Client: What surface of the target does this antibody Fv cover?

Consultant: A mostly helical face of a carrier domain-containing protein from Flavobacteriales, rich in acidic side chains, with some hydrophobic and basic ones among them. All structures and binding effects discussed here are computed rather than measured.

Client: The target sequence is: MENQEEVYEKVYGIIADIAECDVKDLSPDTDLSNEMGVTSLMGLEVLVELERNFEVSLDEEILIKMTTPKDIVAILNEELAN

The starting design is: VH: EVQLEQSGAELMKPGASVKISCKATGYTSKYRLIEWIKQRPGHSLEWIGEIWIDYGTTYYNEKVKGKVTFTADASSNTAYMQLSSLTSEDSAVYYCARTGKTTGYWGQGTTLTVSS VL: DIELTQSPATLSVTPGDSVSLSCRASQSVNSVLHWYQQKSHESPRLLIKYASTSMSGIPSRFSGSGSGTDFTLSINSVETEDFGVYFCQQARSFPLTFGGGTKLDIK

Co-folded model of the target and the binder:
């Protein structure tokens, strides 16, 4: 996987596209559901985009763990290390 | 609300190249994904690939490798698909779209006719 | 590539009939399966996303079900405006793929 700044940029882009928000409103600690209105279906949409864009496989059970962009990046780093 | 407006119909000769545009309006985010889809008359939909307009990342269906090139102009919110070395098999309607989202968007389609 | 097989290829019915359209994937796509309606000379219209979630404005007579490899689009009491071609699409894995379509014709 490339550097962490590049990973965060892609994650923010995916979230912003699906939640129809500005990437400027996102930070590593942004609570996606409470602050950005990401619903359960939007969370699945994010997961699917992550799988495709990072070429990883993510179980749907991971949705509960995807609270912040930092959480998502941690999940991606773990999957990409395998 | 997002709208995708495509360039007009094209009549081309075999061996030529053509560039089809797709302008997105109504997006509030600058990170925009645009997909391209081909449909020959009487045939199913064929996913060609996608481009993220703002950071330029692309994915191409292996079946179109070497045929298709995606580019984008982020300042004008416009994605482009260029098809090269045209043959009659490239005659189709080409759509730009964003699929699998809560509100899913499709352009009106661009008809390409390749005729000798 | 994940192949989607739609059946039947053509379905001829009388308005008021109820029908089921099948889409089968060559490998699991979990719930990432979408259904579209396309009428002549029009862009496809998204009906059902993620196997079972109806899009806003879609009549309640349309419903979707299934997961993994077997999916069904149901239309209860078909109306004349429902005639056209129905496609399924998997969006789990690149390349995204569509089924061959089921044409719904008036009998």
């Amino acid at each position: 996987m490339e550097n962490q700044e590049e990973v965060y940029e892609k994650v923010y882009g995916i979230i912003a596209d699906i939640a129809e928000c500005d990437v400027k409103d996102l930070s590593p600690d942004t609570d996606l559901s409470n602050e950005m209105g990401v619903t359960s279906l939007m969370g699945l949409e994010v997961l699917v985009e992550l799988e495709r864009n990072f070429e990883v496989s993510l179980d749907e059970e991971i949705l509960i763990k995807m609270t912040t962009p930092k959480d998502i990046v941690a999940i991606l780093n773990e999957e990409l290390a395998n | 609300e997002v709208q995708l407006e495509q360039s007009g119909a094209e009549l081309m000769k075999p061996g030529a190249s053509v560039k089809i545009s797709c302008k997105a309006t109504g997006y509030t985010s600058k990170y925009r994904l645009i997909e391209w889809i081909k449909q020959r008359p009487g045939h199913s939909l064929e996913w060609i690939g996608e481009i993220w307009i703002d950071y330029g990342t692309t994915y191409y269906n292996e079946k179109v490798k070497g045929k298709v090139t995606f580019t984008a102009d982020a300042s004008s919110n416009t994605a482009y698909m260029q098809l090269s070395s045209l043959t009659s098999e490239d005659s189709a309607v080409y759509y730009c779209a964003r699929t699998g989202k809560t509100t899913g968007y499709w352009g009106q389609g661009t008809t390409l006719t390749v005729s000798s | 590539d994940i192949e989607l097989t739609q059946s039947p290829a053509t379905l001829s019915v009388t308005p008021g009939d109820s029908v089921s359209l099948s889409c089968r994937a060559s490998q699991s796509v979990n719930s990432v399966l979408h259904w579209y309606q396309q009428k002549s000379h029009e862009s496809p219209r998204l009906l059902i996303k993620y196997a079972s979630t109806s899009m806003s404005g879609i009549p309640s007579r349309f419903s979707g079900s299934g997961s993994g490899t077997d999916f069904t689009l149901s239309i209860n009491s078909v109306e004349t405006e429902d005639f056209g071609v129905y496609f399924c699409q998997q969006a789990r894995s690149f390349p995204l793929t569509f089924g061959g379509g089921t044409k719904l014709d008036i009998k």

Consultant: H: and L: mark the binder's heavy and light chains, each numbered sequentially, and unprefixed residues are the target's. Each mutant is built on and compared with the working design, the best so far.

Client: What does H:Asp54Ser do?

Consultant: This CDR-H2 aspartate has no stable target contact. The predicted effect is neutral, and the working design stays. Serine finds no partner either, and a hydrogen bond from H:Tyr105 to Glu20 disappears without evident cost.

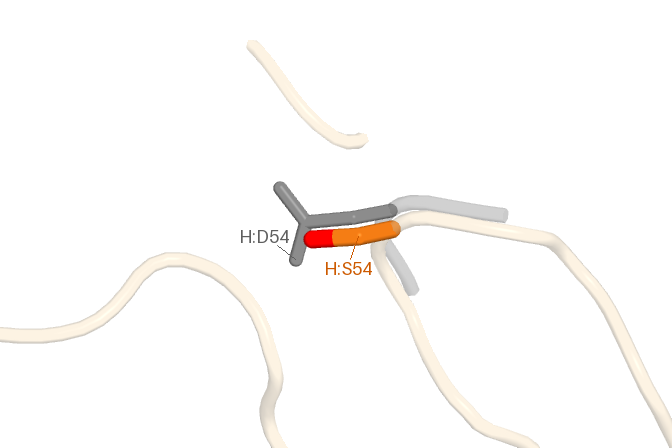
H:Asp54Ser, with the old side chain gray and the new one orange; target residues, blue in close-ups, are too distant to appear here. Here and below, any dashes link polar atoms that lie close in one sampled model; some don't hold up in repeat predictions, and the text doesn't count them.

Client: And H:Arg98Val/H:Thr103Ala?

Consultant: In CDR-H3, H:Arg98 forms salt bridges with Asp17 and Glu49, while H:Thr103 grazes Glu20. The mutant is expected to be a much weaker binder. It cannot be placed reliably, plausibly because valine cannot pair with those carboxylates.

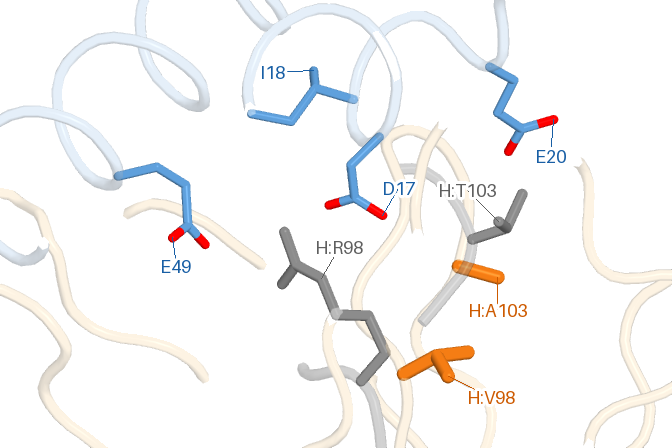
H:Arg98Val/H:Thr103Ala with Asp17, Ile18, Glu20 and Glu49.

Client: What about L:Tyr50Lys/L:Leu96Thr?

Consultant: L:Tyr50 in CDR-L2 lies against Leu41, Leu44 and Glu45, and L:Leu96 in CDR-L3 against Arg52. The pair underperforms badly in silico. No dependable complex emerges, though both edits probably sacrifice nonpolar packing.

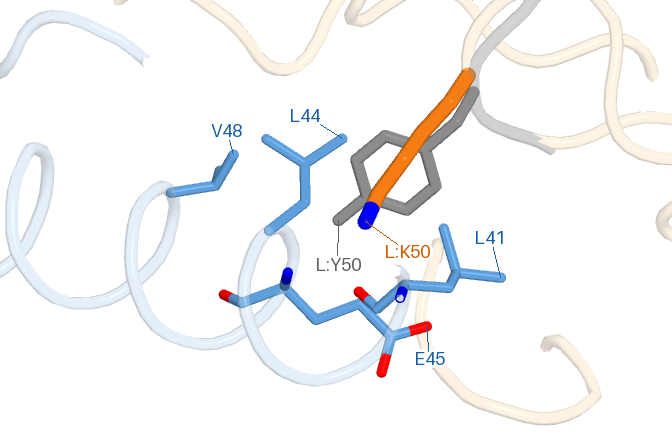
L:Tyr50Lys with Leu41, Leu44, Glu45 and Val48.

Client: How does L:Phe94Val fare?

Consultant: This CDR-L3 ring rests on Arg52. The edit is expected to reduce affinity. The new arrangement is uncertain, but valine may be too short to replace an aromatic face against arginine.

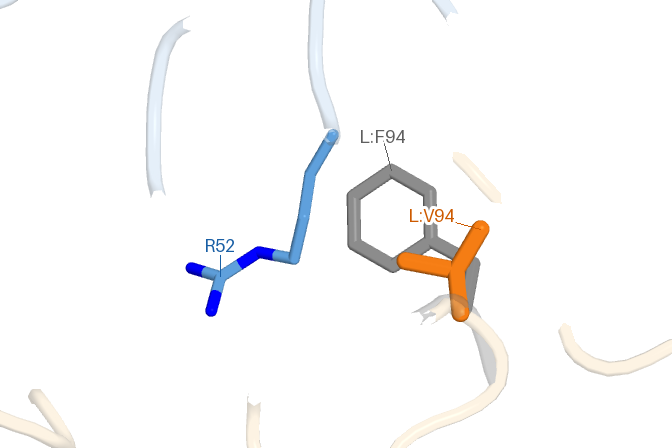
L:Phe94Val beside Arg52.

Client: And H:Lys101Val/H:Thr102Gly?

Consultant: In CDR-H3, H:Lys101 pairs with Asp17 and Glu20, hydrogen-bonds to the Asp17 backbone and touches Ile18, while H:Thr102 hydrogen-bonds to Glu45. The predicted effect is strongly negative, with no trustworthy placement. Removing a positive charge and a hydroxyl likely deprives these acids of partners, and glycine may loosen the loop.

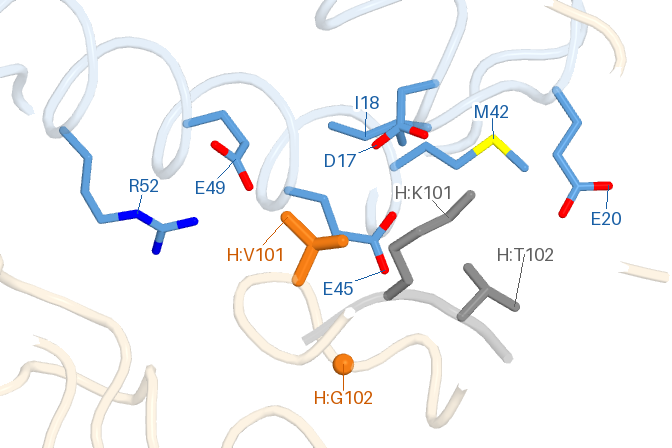
H:Lys101Val/H:Thr102Gly with Asp17, Ile18, Glu20 and Glu45.

Client: What happens with H:Ile53Pro?

Consultant: This CDR-H2 isoleucine makes no lasting target contact. The edit is expected to enhance affinity greatly, and it enters the working design. Proline makes none either, but H:Arg32 and the H:Leu33 backbone now engage Asp17, and H:Trp52 reaches Glu49. Contacts of H:Ser29 with Ala16, H:Tyr31 with Gly13 and H:Arg98 with Glu49 disappear. Proline's restricted backbone may settle the loop in a shape that suits its neighbours.

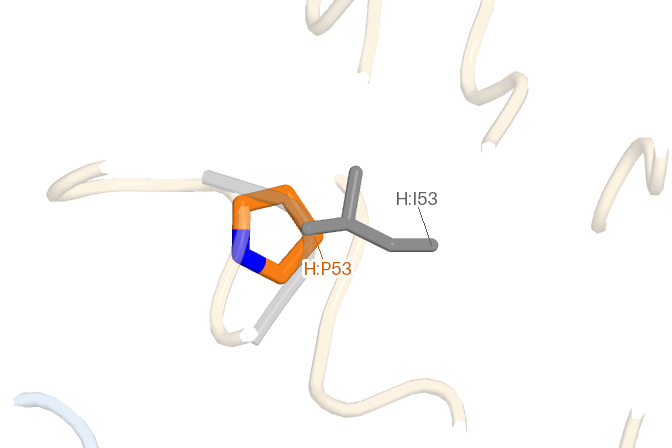
H:Ile53Pro, with no target residue near enough to draw.

Client: And H:Trp52Ser?

Consultant: The adjacent tryptophan covers Ile14, Asp17 and Glu49. A far weaker binder is expected, and its position on the target is unresolved. Serine presumably leaves empty the space that the broad indole fills.

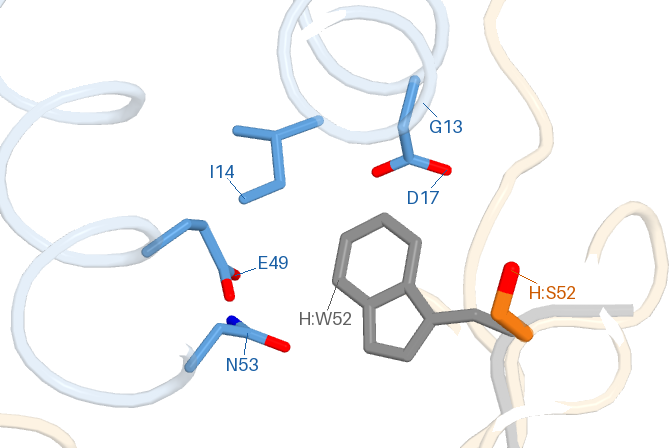
H:Trp52Ser with Ile14, Asp17, Glu49 and Asn53.

Client: What does L:Tyr50Thr do?

Consultant: The tyrosine still sits on Leu41, Leu44 and Glu45. This edit alone is expected to reduce affinity sharply. No reliable contacts emerge, but threonine probably cannot span the leucine patch as a ring does.

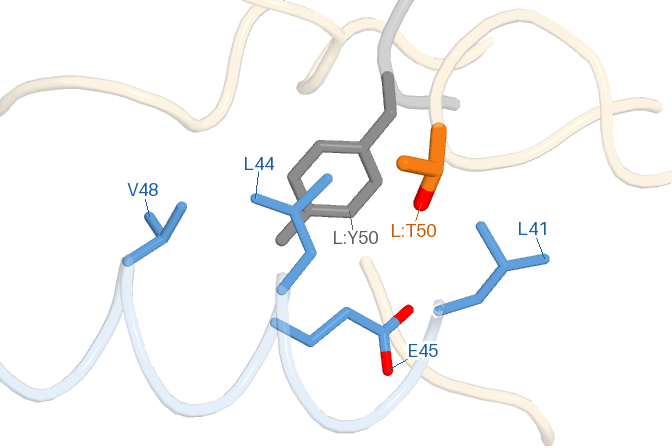
L:Tyr50Thr with Leu41, Leu44, Glu45 and Val48.

Client: How about L:Leu96Asp?

Consultant: The leucine leans on Arg52. The mutant underperforms in silico. Yet the aspartate forms a salt bridge with Arg52, as does H:Glu50, and L:Arg92 pairs with Glu51, while H:Arg32 loses Asp17. The new bridges may not repay the lost packing and the cost of stripping water from a carboxylate.

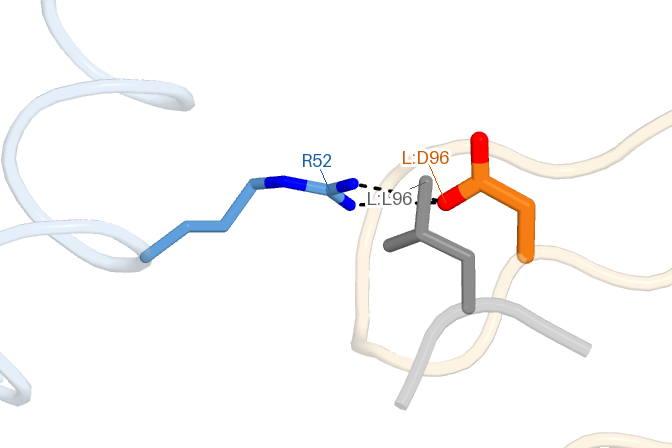
L:Leu96Asp beside Arg52.

Client: And H:Arg32Val/H:Lys101Trp?

Consultant: H:Arg32 in CDR-H1 hydrogen-bonds to the backbones of Ala16 and Cys21 and touches Asp17. H:Lys101 at this stage pairs with Glu49, near Arg52. The predicted effect is heavily negative, leaving no credible complex. Hydrophobic replacements probably suit this acidic area poorly, though neither edit can be blamed separately.

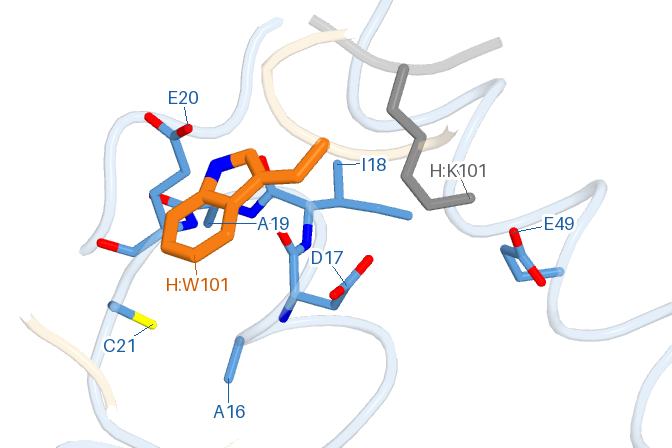
H:Lys101Trp with Asp17, Ala19, Glu20 and Glu49.

Client: What about H:Arg32Ser/H:Tyr59Leu?

Consultant: H:Arg32 holds those same contacts, and H:Tyr59 in CDR-H2 hydrogen-bonds to Lys10 and Asn53, resting against the latter. This mutant underperforms by a wide margin in silico. Its geometry is unclear, but serine likely lacks the reach for the old hydrogen bonds, and leucine has no hydroxyl.

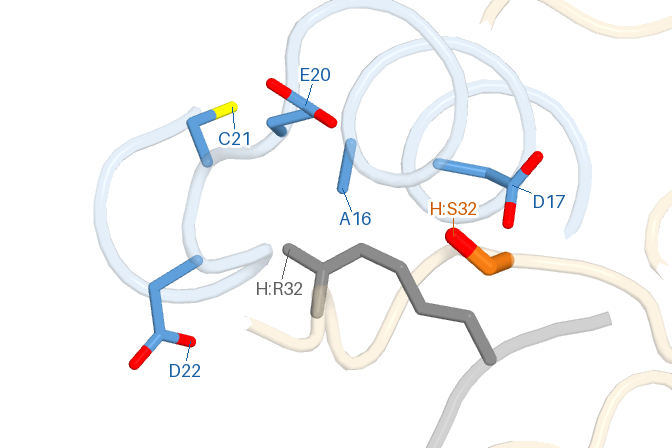
H:Arg32Ser with Ala16, Asp17, Glu20 and Cys21.

Client: And H:Arg98Lys/L:Tyr50His?

Consultant: H:Arg98 bridges to Asp17, and L:Tyr50 covers the leucine patch. Together the edits are expected to reduce affinity greatly, with no convincing placement. Keeping a charge and a ring is apparently insufficient: lysine lacks arginine's forked hydrogen bonding, and histidine is smaller and more polar than tyrosine. Either could be responsible.

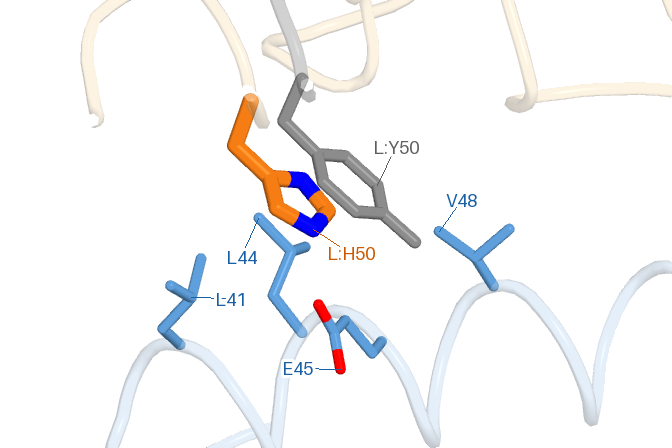
L:Tyr50His with Leu41, Leu44, Glu45 and Val48.

Client: How does L:Tyr50Val/L:Thr53Leu do?

Consultant: Both sit in CDR-L2, the tyrosine on its patch and the threonine just brushing Leu41. The mutant is expected to be a much weaker binder. Its contacts cannot be assigned, but aliphatic side chains seem unable to stand in for the ring.

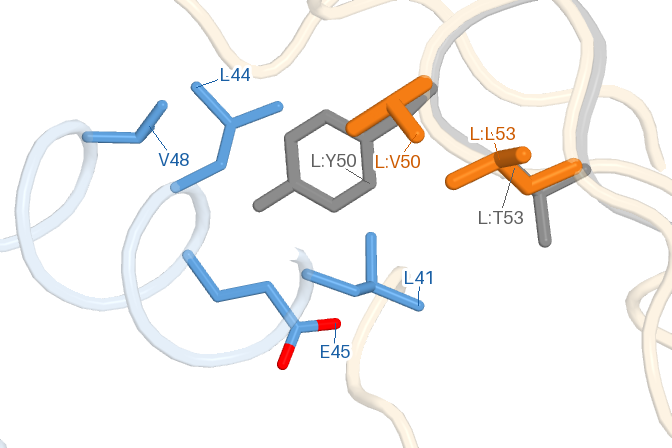
L:Tyr50Val/L:Thr53Leu with Leu41, Leu44, Glu45 and Val48.

Client: And H:Leu33Lys/L:Ser31Thr?

Consultant: H:Leu33 in CDR-H1 bonds to Asp17 through its backbone, and L:Ser31 in CDR-L1 skims Leu44 and Glu60. The mutant outperforms in silico and becomes the working design. Lysine keeps the backbone bond and adds a salt bridge to Glu49, despite nearby Arg52, while threonine only grazes Leu44. H:Lys101 shifts from Glu49 and Arg52 to Ala19 and Glu20, and H:Thr103 leaves Glu20. The new bridge and that shift plausibly explain the gain, though the edits are not separated.

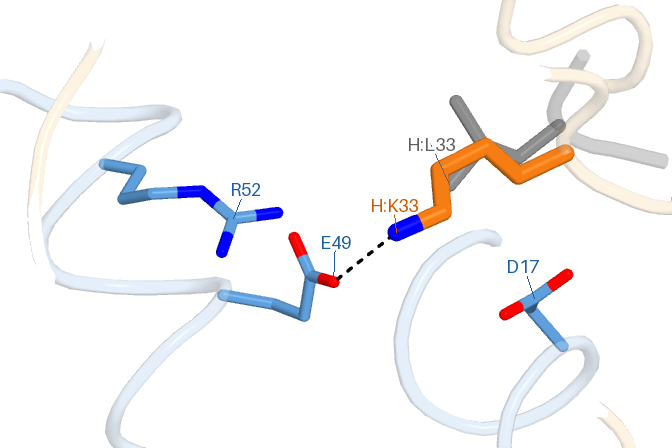
H:Leu33Lys with Asp17, Glu49 and Arg52.

Client: What about L:Asn30His/L:Ala91Arg?

Consultant: L:Asn30 in CDR-L1 scarcely reaches Glu60, and the backbone of L:Ala91 in CDR-L3 hydrogen-bonds to Arg52. Predicted affinity is essentially unchanged, so neither edit is kept. Both contacts persist, although the new arginine puts like charge near Arg52. A backbone bond probably depends little on the side chain.

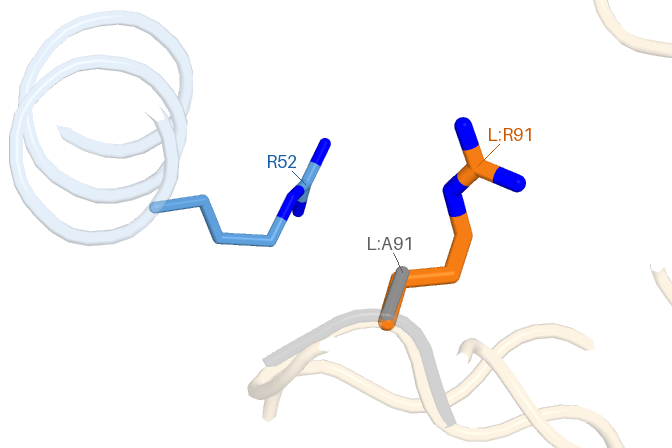
L:Ala91Arg beside Arg52.

Client: And L:Tyr50Lys/L:Ser93Gln?

Consultant: L:Tyr50 lies over Leu41, Leu44 and Glu45, and L:Ser93 in CDR-L3 lightly contacts Arg52. The predicted effect is strongly negative, and no reliable complex results. Lysine could in principle pair with Glu45, but losing the ring likely matters more, as the other mutants here suggest.

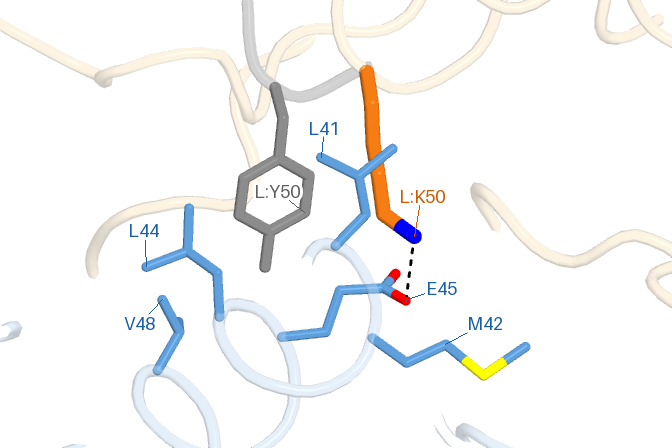
L:Tyr50Lys with Leu41, Met42, Leu44, Glu45 and Val48.

Client: What does H:Asp54Ser/H:Tyr55Phe do?

Consultant: In CDR-H2, H:Asp54 now grazes Val23, and H:Tyr55 rests on Glu9 and Lys10. The pair is expected to enhance affinity and joins the working design. Serine only brushes Glu9 and Gly13. Phenylalanine keeps the ring's contacts and adds Gly13, Ile14 and Asn53, while L:Tyr50 gains Val48. Without its hydroxyl, the ring may settle deeper. The serine edit's earlier neutrality points toward phenylalanine, but comes from a different background.

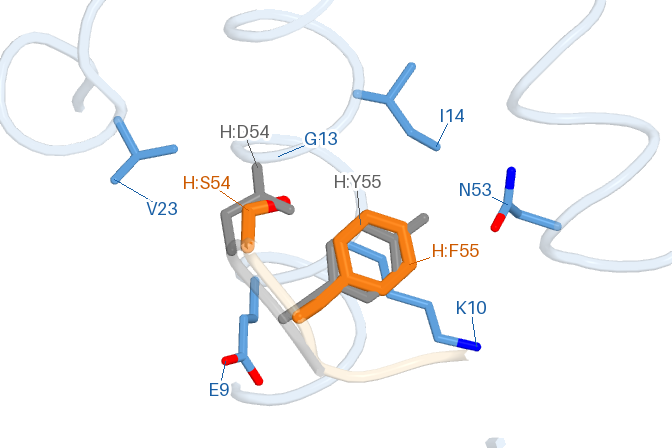
H:Asp54Ser/H:Tyr55Phe with Glu9, Lys10, Gly13, Ile14, Val23 and Asn53.

Client: And H:Lys33Leu/H:Phe55Tyr?

Consultant: H:Lys33 engages Asp17 and Glu49, and H:Phe55 has the contacts just described. The mutant underperforms severely in silico. Leucine retains the backbone bond to Asp17 but cannot bridge to Glu49. Tyrosine hydrogen-bonds to Asn53 but loses Ile14. H:Lys101 returns from Ala19 to Glu49, and Glu20 trades a salt bridge with H:Arg98 for a hydrogen bond with H:Thr103. This supports the lysine and phenylalanine jointly, without showing each one's share.

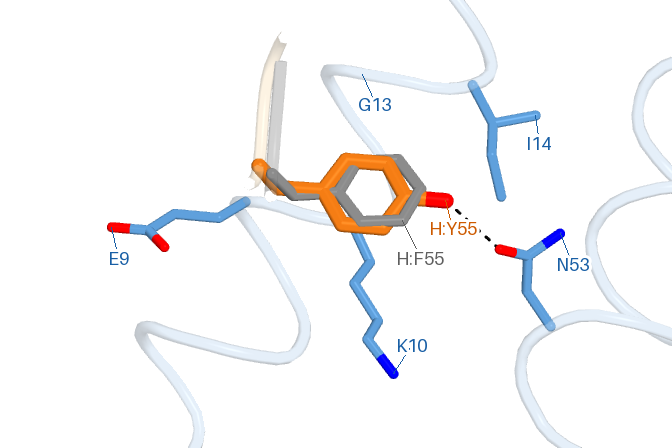
H:Phe55Tyr with Glu9, Lys10, Gly13, Ile14 and Asn53.

Client: Which design comes out best?

Consultant: The one carrying H:Leu33Lys/H:Ile53Pro/H:Asp54Ser/H:Tyr55Phe/L:Ser31Thr. It is expected to be a much stronger binder than the start, and its interface is modelled with confidence. Its sequence is: VH: EVQLEQSGAELMKPGASVKISCKATGYTSKYRKIEWIKQRPGHSLEWIGEIWPSFGTTYYNEKVKGKVTFTADASSNTAYMQLSSLTSEDSAVYYCARTGKTTGYWGQGTTLTVSS VL: DIELTQSPATLSVTPGDSVSLSCRASQSVNTVLHWYQQKSHESPRLLIKYASTSMSGIPSRFSGSGSGTDFTLSINSVETEDFGVYFCQQARSFPLTFGGGTKLDIK

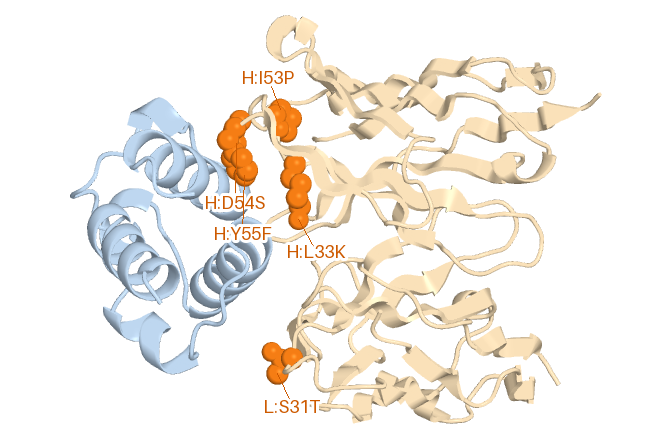
The final complex, with the target pale blue, the binder pale orange and side chains that differ from the start as orange spheres.

Client: So what does this target want from a binder?

Consultant: The predictions favor long, positive side chains around Asp17, Glu20, Glu49 and the nearby target backbone: arginine at H:32 and H:98, lysine at H:33 and H:101. They favor aromatic rings on the helices, with H:Trp52 and H:Phe55 over Ile14, H:Tyr59 at Asn53, and L:Tyr50 across Leu41, Leu44 and Val48. Proline at H:53 appears to help indirectly, through loop shape. Around Arg52, they favor nonpolar packing from L:Phe94 and L:Leu96, alongside the H:Glu50 salt bridge and the L:Ala91 backbone bond.

They argue against shrinking H:Trp52, L:Tyr50 or L:Phe94, and against placing aspartate at L:96, even though it gains a salt bridge. Stripping the heavy chain's positive charges also looks costly, although that evidence comes only from combined edits.